Designing a minibinder for a transglycosylase SLT domain-containing protein

The target is a transglycosylase SLT domain-containing protein from Gemmatimonadota.

Target sequence: MFCVICGQVPQQAAAQTPAPERSTGPLAKATAARENARRAERYDPMFKKYAKRYFGIGFDWRQFKAQAMAESNLDSTATSWVGARGLMQLMPSTFAAIQTVRPEFDRIDNPEWNIAAGIMHNRHLWKLWLPTVPDSERLRFMFGSYNAGEGNIARAHAAAIAKQLEPARWTSIEAIAPEVPRWRYRETLGYVRKIEANYTRIKAP

Starting binder sequence: DSDDFRLESLMLSVHRAGSVEAQLRLVAERMRRSSPELNRRIFESMARFLAHAAGGEDSPRYAENMRRFRAAVAEL

Predicted complex (target, then binder):
Amino acid sequence: MFCVICGQVPQQAAAQTPAPERSTGPLAKATAARENARRAERYDPMFKKYAKRYFGIGFDWRQFKAQAMAESNLDSTATSWVGARGLMQLMPSTFAAIQTVRPEFDRIDNPEWNIAAGIMHNRHLWKLWLPTVPDSERLRFMFGSYNAGEGNIARAHAAAIAKQLEPARWTSIEAIAPEVPRWRYRETLGYVRKIEANYTRIKAP
Amino acid sequence: DSDDFRLESLMLSVHRAGSVEAQLRLVAERMRRSSPELNRRIFESMARFLAHAAGGEDSPRYAENMRRFRAAVAEL
Repeated sequence: MFCVICGQVPQQAAAQTPAPERSTGPLAKATAARENARRAERYDPMFKKYAKRYFGIGFDWRQFKAQAMAESNLDSTATSWVGARGLMQLMPSTFAAIQTVRPEFDRIDNPEWNIAAGIMHNRHLWKLWLPTVPDSERLRFMFGSYNAGEGNIARAHAAAIAKQLEPARWTSIEAIAPEVPRWRYRETLGYVRKIEANYTRIKAP
Repeated sequence: DSDDFRLESLMLSVHRAGSVEAQLRLVAERMRRSSPELNRRIFESMARFLAHAAGGEDSPRYAENMRRFRAAVAEL
């Protein structure tokens, strides 16, 4: 089963295979650390720009960087077996729909347009949950919907209501997830947790 | 929400709809409550959407879906 909007098959190449050549000197270690930092920060200006555009100046752009780490490990060339592309793992059909409004988004493999379209898609999902899920939970519903498609999360939300759980809490979605048919929920729940872990690491001093 | 954000949200919802009939209903419902300026932009974006879905503007499927779309708009 594929996700029509988000294409959320995690495709993680094993990070750093092979490990960088081992060096014995402090200078070589410092050089490798600098290269790793440059790689990790390469797209930061794009995440900042489009988080501000779509979510406003007060929204923490590092949430979307954390998401891209979970999606592609910040590899702009990542492609999943179902055809999800780039830093935010967009499906070509989703990108094509965005191009009907943003024709200047000319290539899905352009890192800037991949990030912009991914964040635009997140805004759409954020707005879907705005009336029903409080701010404190809405990021998790948004990220879950990005991975699983909003249909699966909506079915889980309805099932939580039927079981008299607190439906606007992500822990309720986690509890009811095994009861939603044809949803690969372990992938989605792991995805949301991975984003949160990445975000915590990015924020660490 | 700005007209840009309204148009973006609409076209993402259209993408998620399961049939051309559902897509046309979504667009027609939005156009009834939108300004003439936004409706011109909606029309252009929907035409691009139908062209892409049909594999190009030369497709007989595009021509048929555009006829259906124009008919739905004329009823507004």

All structures and outcomes here are model-based predictions, untested by experiment.

If S9D/H15N were made in the starting binder, would you predict stronger or weaker binding?

Result: Stronger, as predicted. In the binder's first helix, Ser9 only grazes the target, whereas Asp9 forms salt bridges with target Arg123 and Lys127 and a hydrogen bond with His124. Binder Asn15 keeps the histidine's contact with target Ala97 but loses Ser93 and Thr94. The new charge pairing plausibly drives the gain, though neither substitution is tested alone. This candidate becomes the reference, on which subsequent candidates are built.

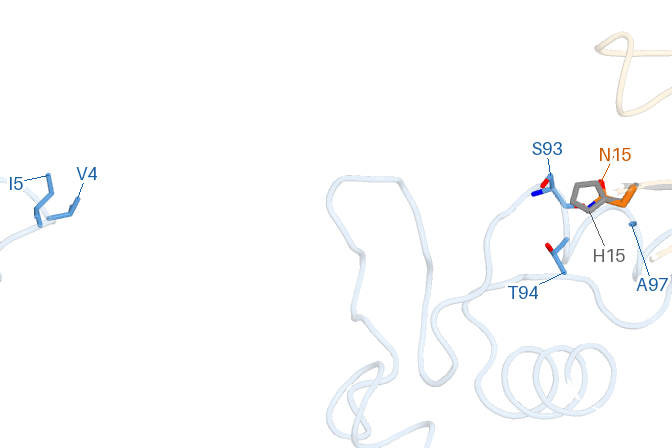
H15N, with the old side chain in gray, the new in orange, and target residues including Ser93, Thr94 and Ala97 in blue. Throughout, dashed lines are the polar contacts of just the one model drawn; some don't hold up in repeat predictions, and the text doesn't count them.

Would D1A/L7K/L12I/R16L be expected to disrupt binding?

Result: Yes, predicted binding is severely disrupted, and the reference stays. The candidate cannot be placed reliably. It removes the charges that pair binder Asp1 with target Arg123 and Lys127, and binder Arg16 with target Glu150. Altered hydrophobic packing at positions 7 and 12 may also contribute.

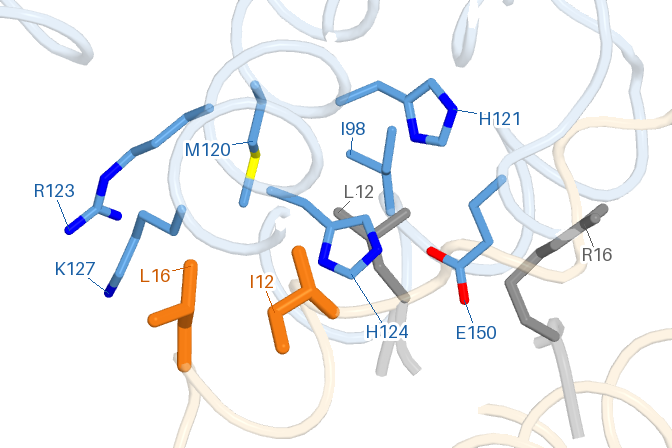
L12I/R16L with target Ile98, His124 and Glu150.

Does the E8R/S13K candidate hold the target more tightly in the model?

Result: Seemingly not; its predicted grip loosens greatly. In the reference, binder Glu8 pairs with target Arg102, hydrogen-bonds to Tyr54 and lies against Val101 and Met120. No dependable arrangement emerges for the candidate, perhaps because this basic region repels the added positive charges.

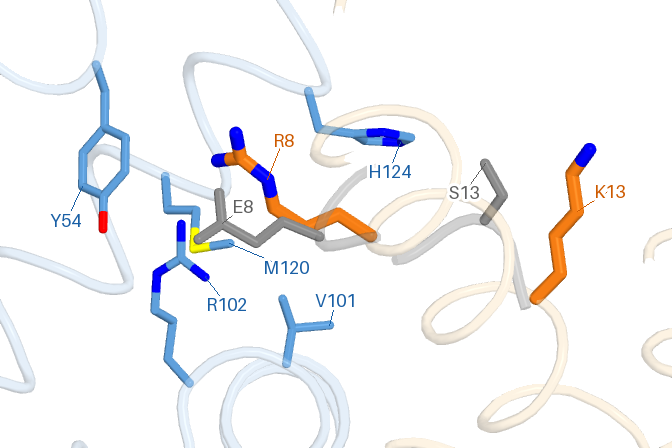
E8R/S13K with target Tyr54, Arg102, Met120 and His124.

How does L12Q/R16L alter the way the binder recognises the target?

Result: Predicted recognition worsens sharply. The binder shifts, although its Gln12 still meets target Ile98 and His124 and adds hydrogen bonds to His121 and the Met120 backbone. Binder Leu16 touches target Glu150 but cannot form the salt bridge. The new bonds apparently fail to repay that loss, the cost of burying a polar group, or both.

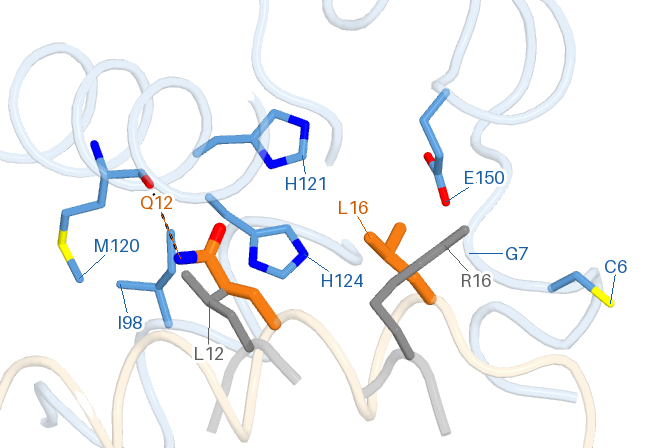
L12Q/R16L with target Ile98, Met120, His121, His124 and Glu150.

If D4N/E8T/D9E/H52Y were made, would you expect a stronger or weaker binder?

Result: Neither; predicted binding is comparable, so the reference stays. Binder Thr8 retains only target Met120, and binder Glu9 rests against target His124 without the aspartate's salt bridges. In the binder's third helix, Tyr52 reaches target Ser93 as well as Ala96, while position 4 remains marginal. Gains may offset losses, or the lost bridges may matter little here.

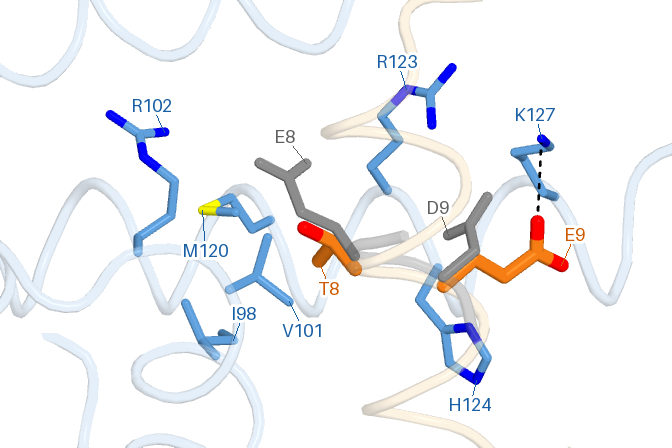
E8T/D9E with target Arg102, Met120, Arg123, His124 and Lys127.

Would D4K/L7F/L12V/R16Q disrupt binding to the target?

Result: Yes, modelled binding suffers badly, with no trustworthy placement. The smaller binder Val12 may fill the space by target Ile98 and His124 poorly, and neutral binder Gln16 cannot keep the salt bridge to target Glu150. The other substitutions could share the blame.

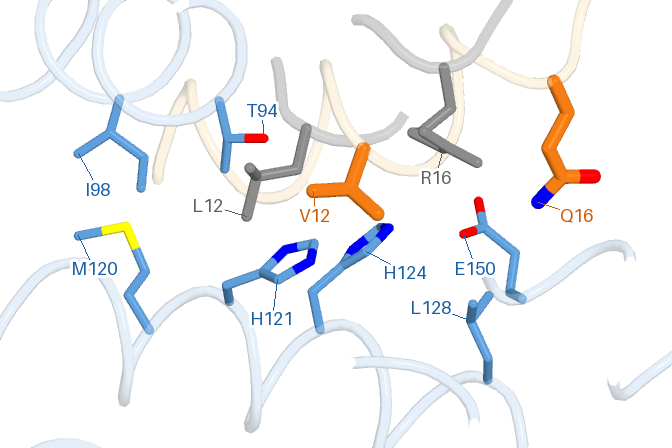
L12V/R16Q, overlaid on the reference pose, with target Ile98, His124 and Glu150.

Does the F5Y/E8R/N15L/R48D candidate hold on more tightly?

Result: Seemingly not; its computed grip is far looser and its position uncertain. Binder Arg8 again puts a positive charge where glutamate paired with target Arg102. The candidate also gives up binder Arg48, whose long side chain lies along target Thr100 and hydrogen-bonds to its backbone, a role aspartate is unlikely to fill.

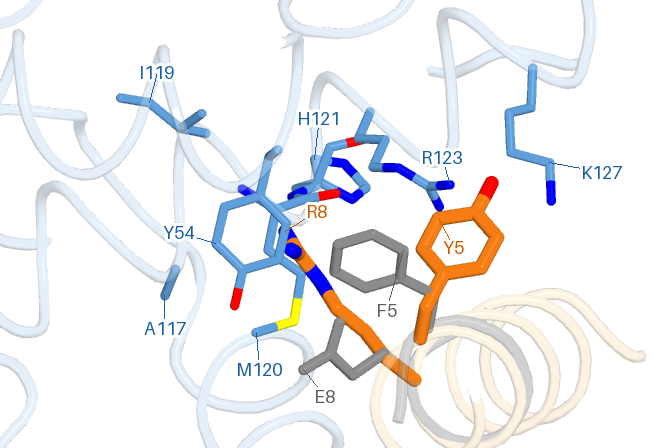
F5Y/E8R, overlaid on the reference pose, with target Tyr54, Met120 and Arg123.

How does L7Y/N15F change recognition of the target?

Result: Recognition is predicted to be much worse, and the binder finds no convincing position. In the reference, its Leu7 touches target Val101 and its Asn15 touches target Ala97. Aromatic rings may be too bulky where the helices approach, though either substitution could be responsible.

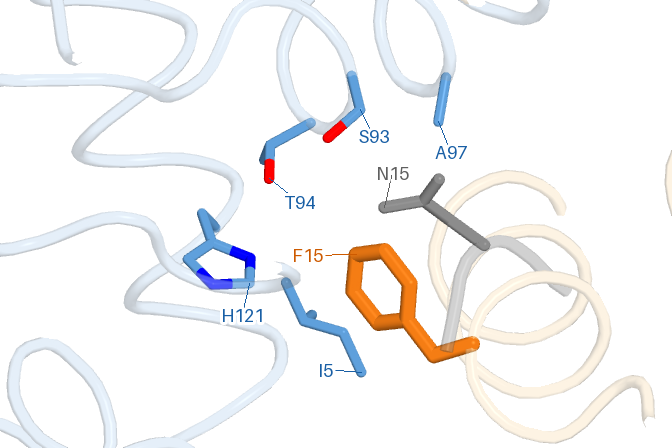
N15F with target Ser93, Thr94 and Ala97.

If F5E/R16K/H52Y/A53Q were made, would you expect a stronger or weaker binder?

Result: Stronger, in the model. Binder Glu5 gives up the phenylalanine's contact with target Tyr54 but forms salt bridges with Arg123 and Lys127. Binder Lys16 preserves the pairing with target Glu150, and binder Tyr52 keeps target Ala96 while adding packing and a backbone hydrogen bond at Ser93. Binder Gln53 makes no lasting contact.

Nearby, target Arg123 trades binder Asp1 for Glu8, and binder Met11 and Leu12 gain contacts with target Ala97 and His121, respectively. Better charge matching and broader packing probably share the credit. All four substitutions are carried forward in the new reference.

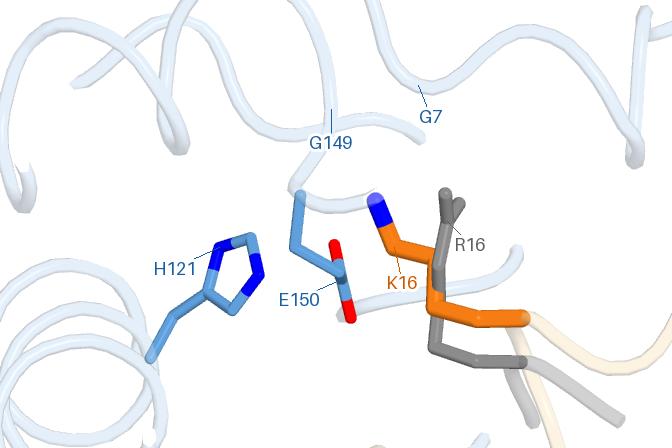
R16K with target His121, Gly149 and Glu150.

Would E5Q/L7N/E8V/L12M disrupt binding?

Result: Yes, predicted binding weakens. Binder Gln5 and Val8 keep their packing, and Gln5 hydrogen-bonds to the target Met120 backbone, but the salt bridges to target Arg102, Arg123 and Lys127 from these positions vanish. Binder Asn7 still meets target Val101, while binder Met12 exchanges target His121 for Thr94 and Ala97. Removing two acids together is one plausible cause.

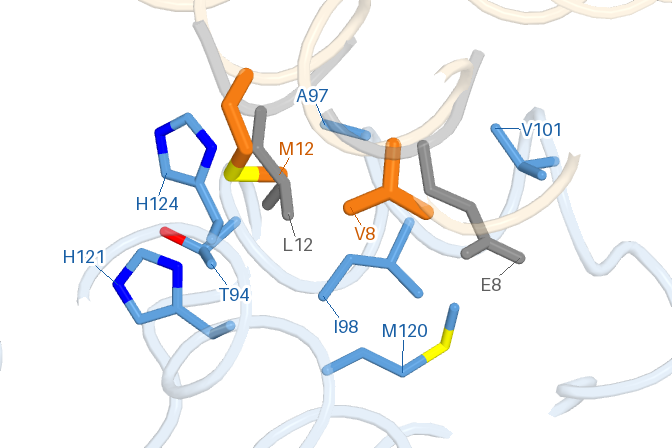
E8V/L12M with target Thr94, Ile98, Val101, Met120 and His124.

Does the D9E/G18D candidate grip the target more tightly?

Result: Seemingly not; the modelled grip loosens drastically. Binder Asp9 bonds to target His124 and Lys127, whereas Glu9 has no stable partner. Binder position 18 makes no lasting contact before or after. Since D9E was tolerated in an earlier combination, the contacts do not fully explain this; the loop may need glycine's flexibility.

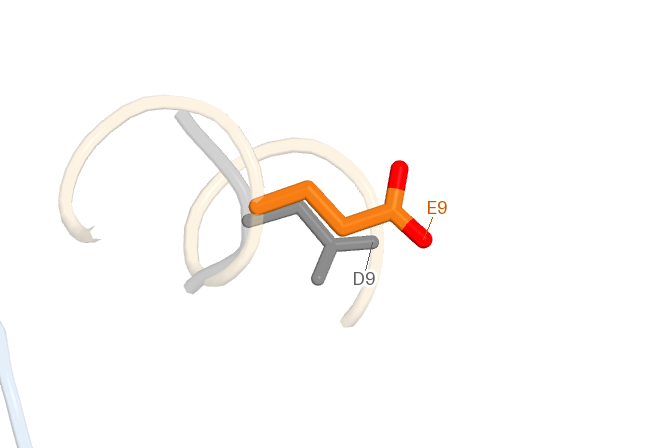
D9E, with the old binder overlaid on the new pose and no target residue near enough to draw.

How does D1G/E8K/D9E/R48K affect recognition?

Result: Computed recognition worsens greatly, leaving no reliable complex. Binder Glu8 pairs with target Arg102 and Arg123 in the reference, and both would probably repel lysine. The accompanying substitutions may disturb links to target Lys127, His124 and Thr100.

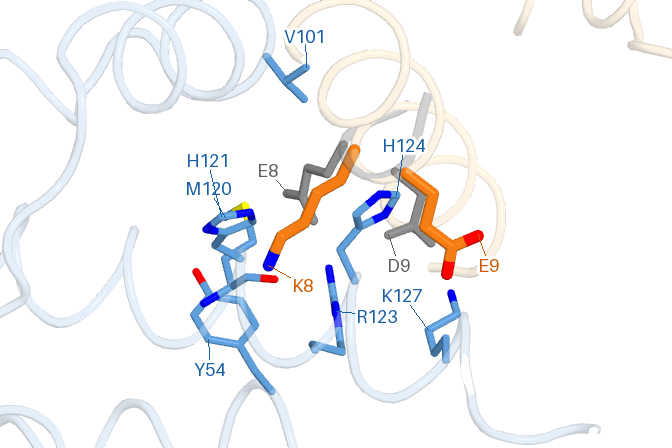
E8K/D9E, overlaid on the reference pose, with target Arg123, His124 and Lys127.

With E5I/E8S/M11P/K16E, would you call the binder stronger or weaker?

Result: Far weaker, by prediction, with no credible docking. Two acids facing the target's basic patch disappear, and binder Glu16 would face a like charge in target Glu150. Proline may also distort the first helix where binder Met11 meets target Ala97 and Val101.

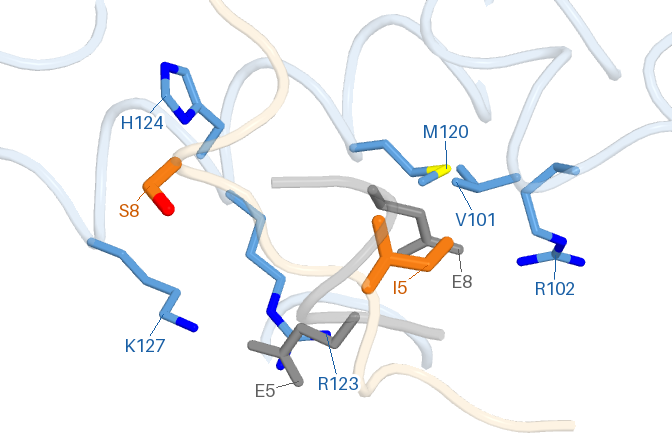
E5I/E8S with target Arg102, Arg123 and Lys127.

Would E8D/N15L/G18V/R48T disrupt binding to the target?

Result: Yes, predicted binding is heavily disrupted, and the binder's placement is unresolved. Its Leu15 cannot make the hydrogen bonds that Asn15 forms with target Ser93 and Thr94 in the current reference. Shorter side chains at binder positions 8 and 48 may miss their partners, and the loop again loses its glycine.

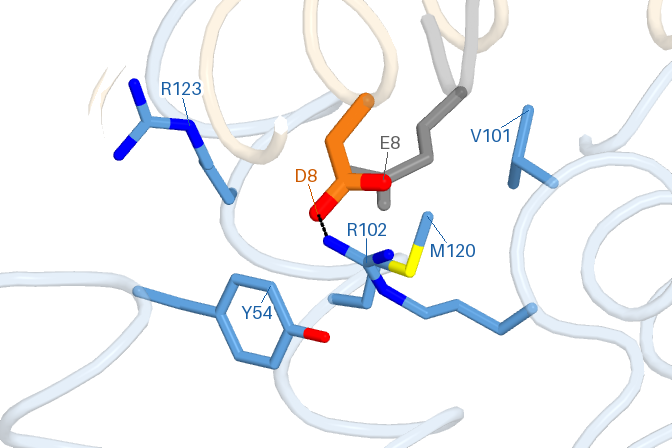
E8D with target Val101, Arg102, Met120 and Arg123.

Does the E8V/K16R candidate hold the target more tightly?

Result: Seemingly not; its predicted grip stays similar, and the reference is kept. Binder Val8 loses the glutamate's salt bridges but still sits against target Val101 and Met120, while binder Arg16 pairs with target Glu150 as lysine does. This suggests that position 8 can do without a charge and that either base serves at 16.

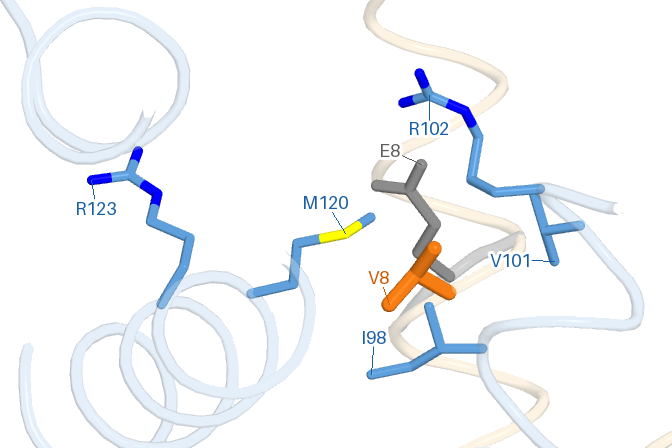
E8V with target Val101, Arg102, Met120 and Arg123.

How does D1H/L7M alter recognition of the target?

Result: Modelled recognition is essentially unchanged, and neither substitution is kept. Binder His1 only brushes target Lys127, losing the aspartate's salt bridge, and binder Met7 takes over leucine's contact with target Val101. A bridge from the potentially mobile chain end seems to contribute little.

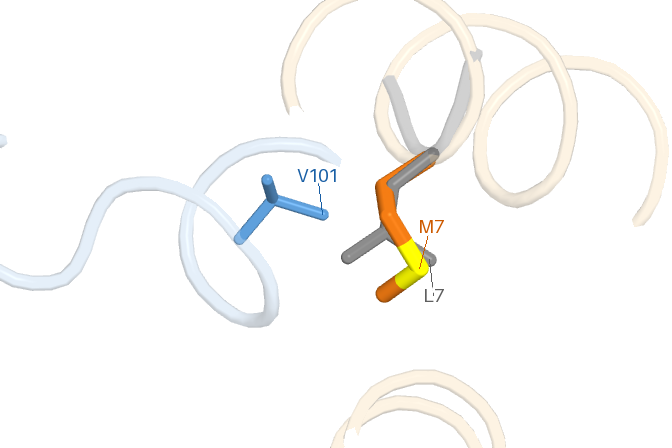
L7M with target Val101.

If D4N/S13D were made, would you predict stronger or weaker binding?

Result: Neither; predicted binding is comparable, so the reference stands. Both positions previously made only glancing contact. Binder Asn4 now leans on target Arg102, and binder Asp13 hydrogen-bonds to target His124 but lies near Glu150, whose like charge may cancel the benefit.

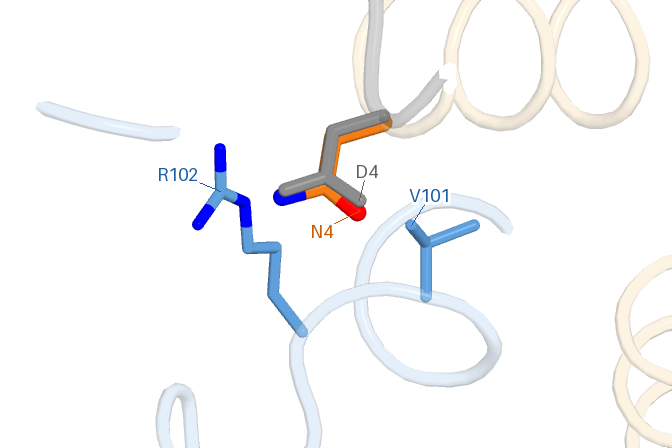
D4N with target Val101 and Arg102.

Would L12V/S13I/F49H/Y52K disrupt binding?

Result: Yes, computed binding falls steeply, with no well-defined complex. The candidate shortens binder Leu12, which nestles against target Ile98, His121 and His124. It also replaces binder Phe49 and Tyr52, which together cover target Ser93, Ala96, Ala97 and Thr100. Poorer packing from both helices is a likely explanation.

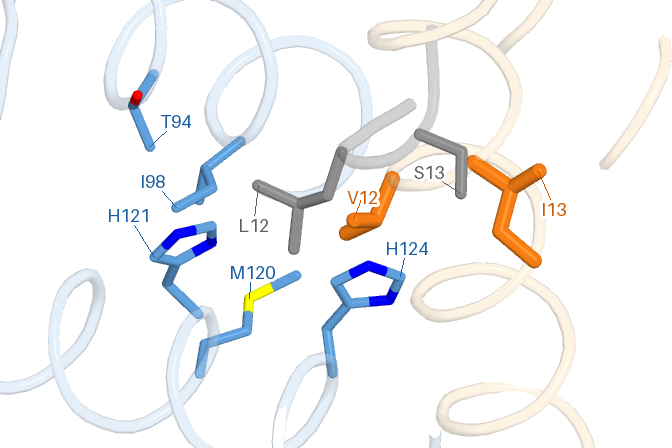
L12V/S13I with target Ile98, His121 and His124.

The best design overall carries F5E/S9D/H15N/R16K/H52Y/A53Q. It is predicted to bind far better than the starting binder, through a confidently modelled interface.

Final binder sequence: DSDDERLEDLMLSVNKAGSVEAQLRLVAERMRRSSPELNRRIFESMARFLAYQAGGEDSPRYAENMRRFRAAVAEL

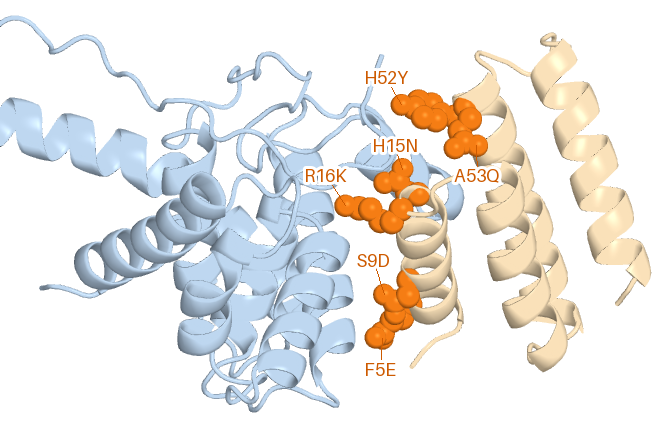
The final complex, with the target in pale blue, the binder in pale orange and the side chains changed from the start as orange spheres.

The predictions favor a first helix that matches the target's charges: Glu5 and Asp9 on the binder facing target Arg123, His124 and Lys127, and lysine or arginine at binder position 16 facing target Glu150. Binder position 8 packs against target Val101 and Met120, with glutamate adding salt bridges and valine or threonine tolerated in some combinations.

They also favor hydrophobic binder residues, namely leucine or methionine at 7, Met11 and Leu12, against target Ala97, Ile98, Val101 and His124, with the binder's small, polar Asn15 beside target Ser93 and Thr94. From the third helix, binder Ser45 and Arg48 hydrogen-bond to the target Thr100 backbone, while binder Phe49 and Tyr52 supply aromatic packing.

The predictions disfavor a positive charge at binder position 8, loss of the positive charge at 16, bulky hydrophobic residues at 15, and replacement of Leu12, Gly18 or Arg48. Each of these preferences is inferred from substitutions made in combination.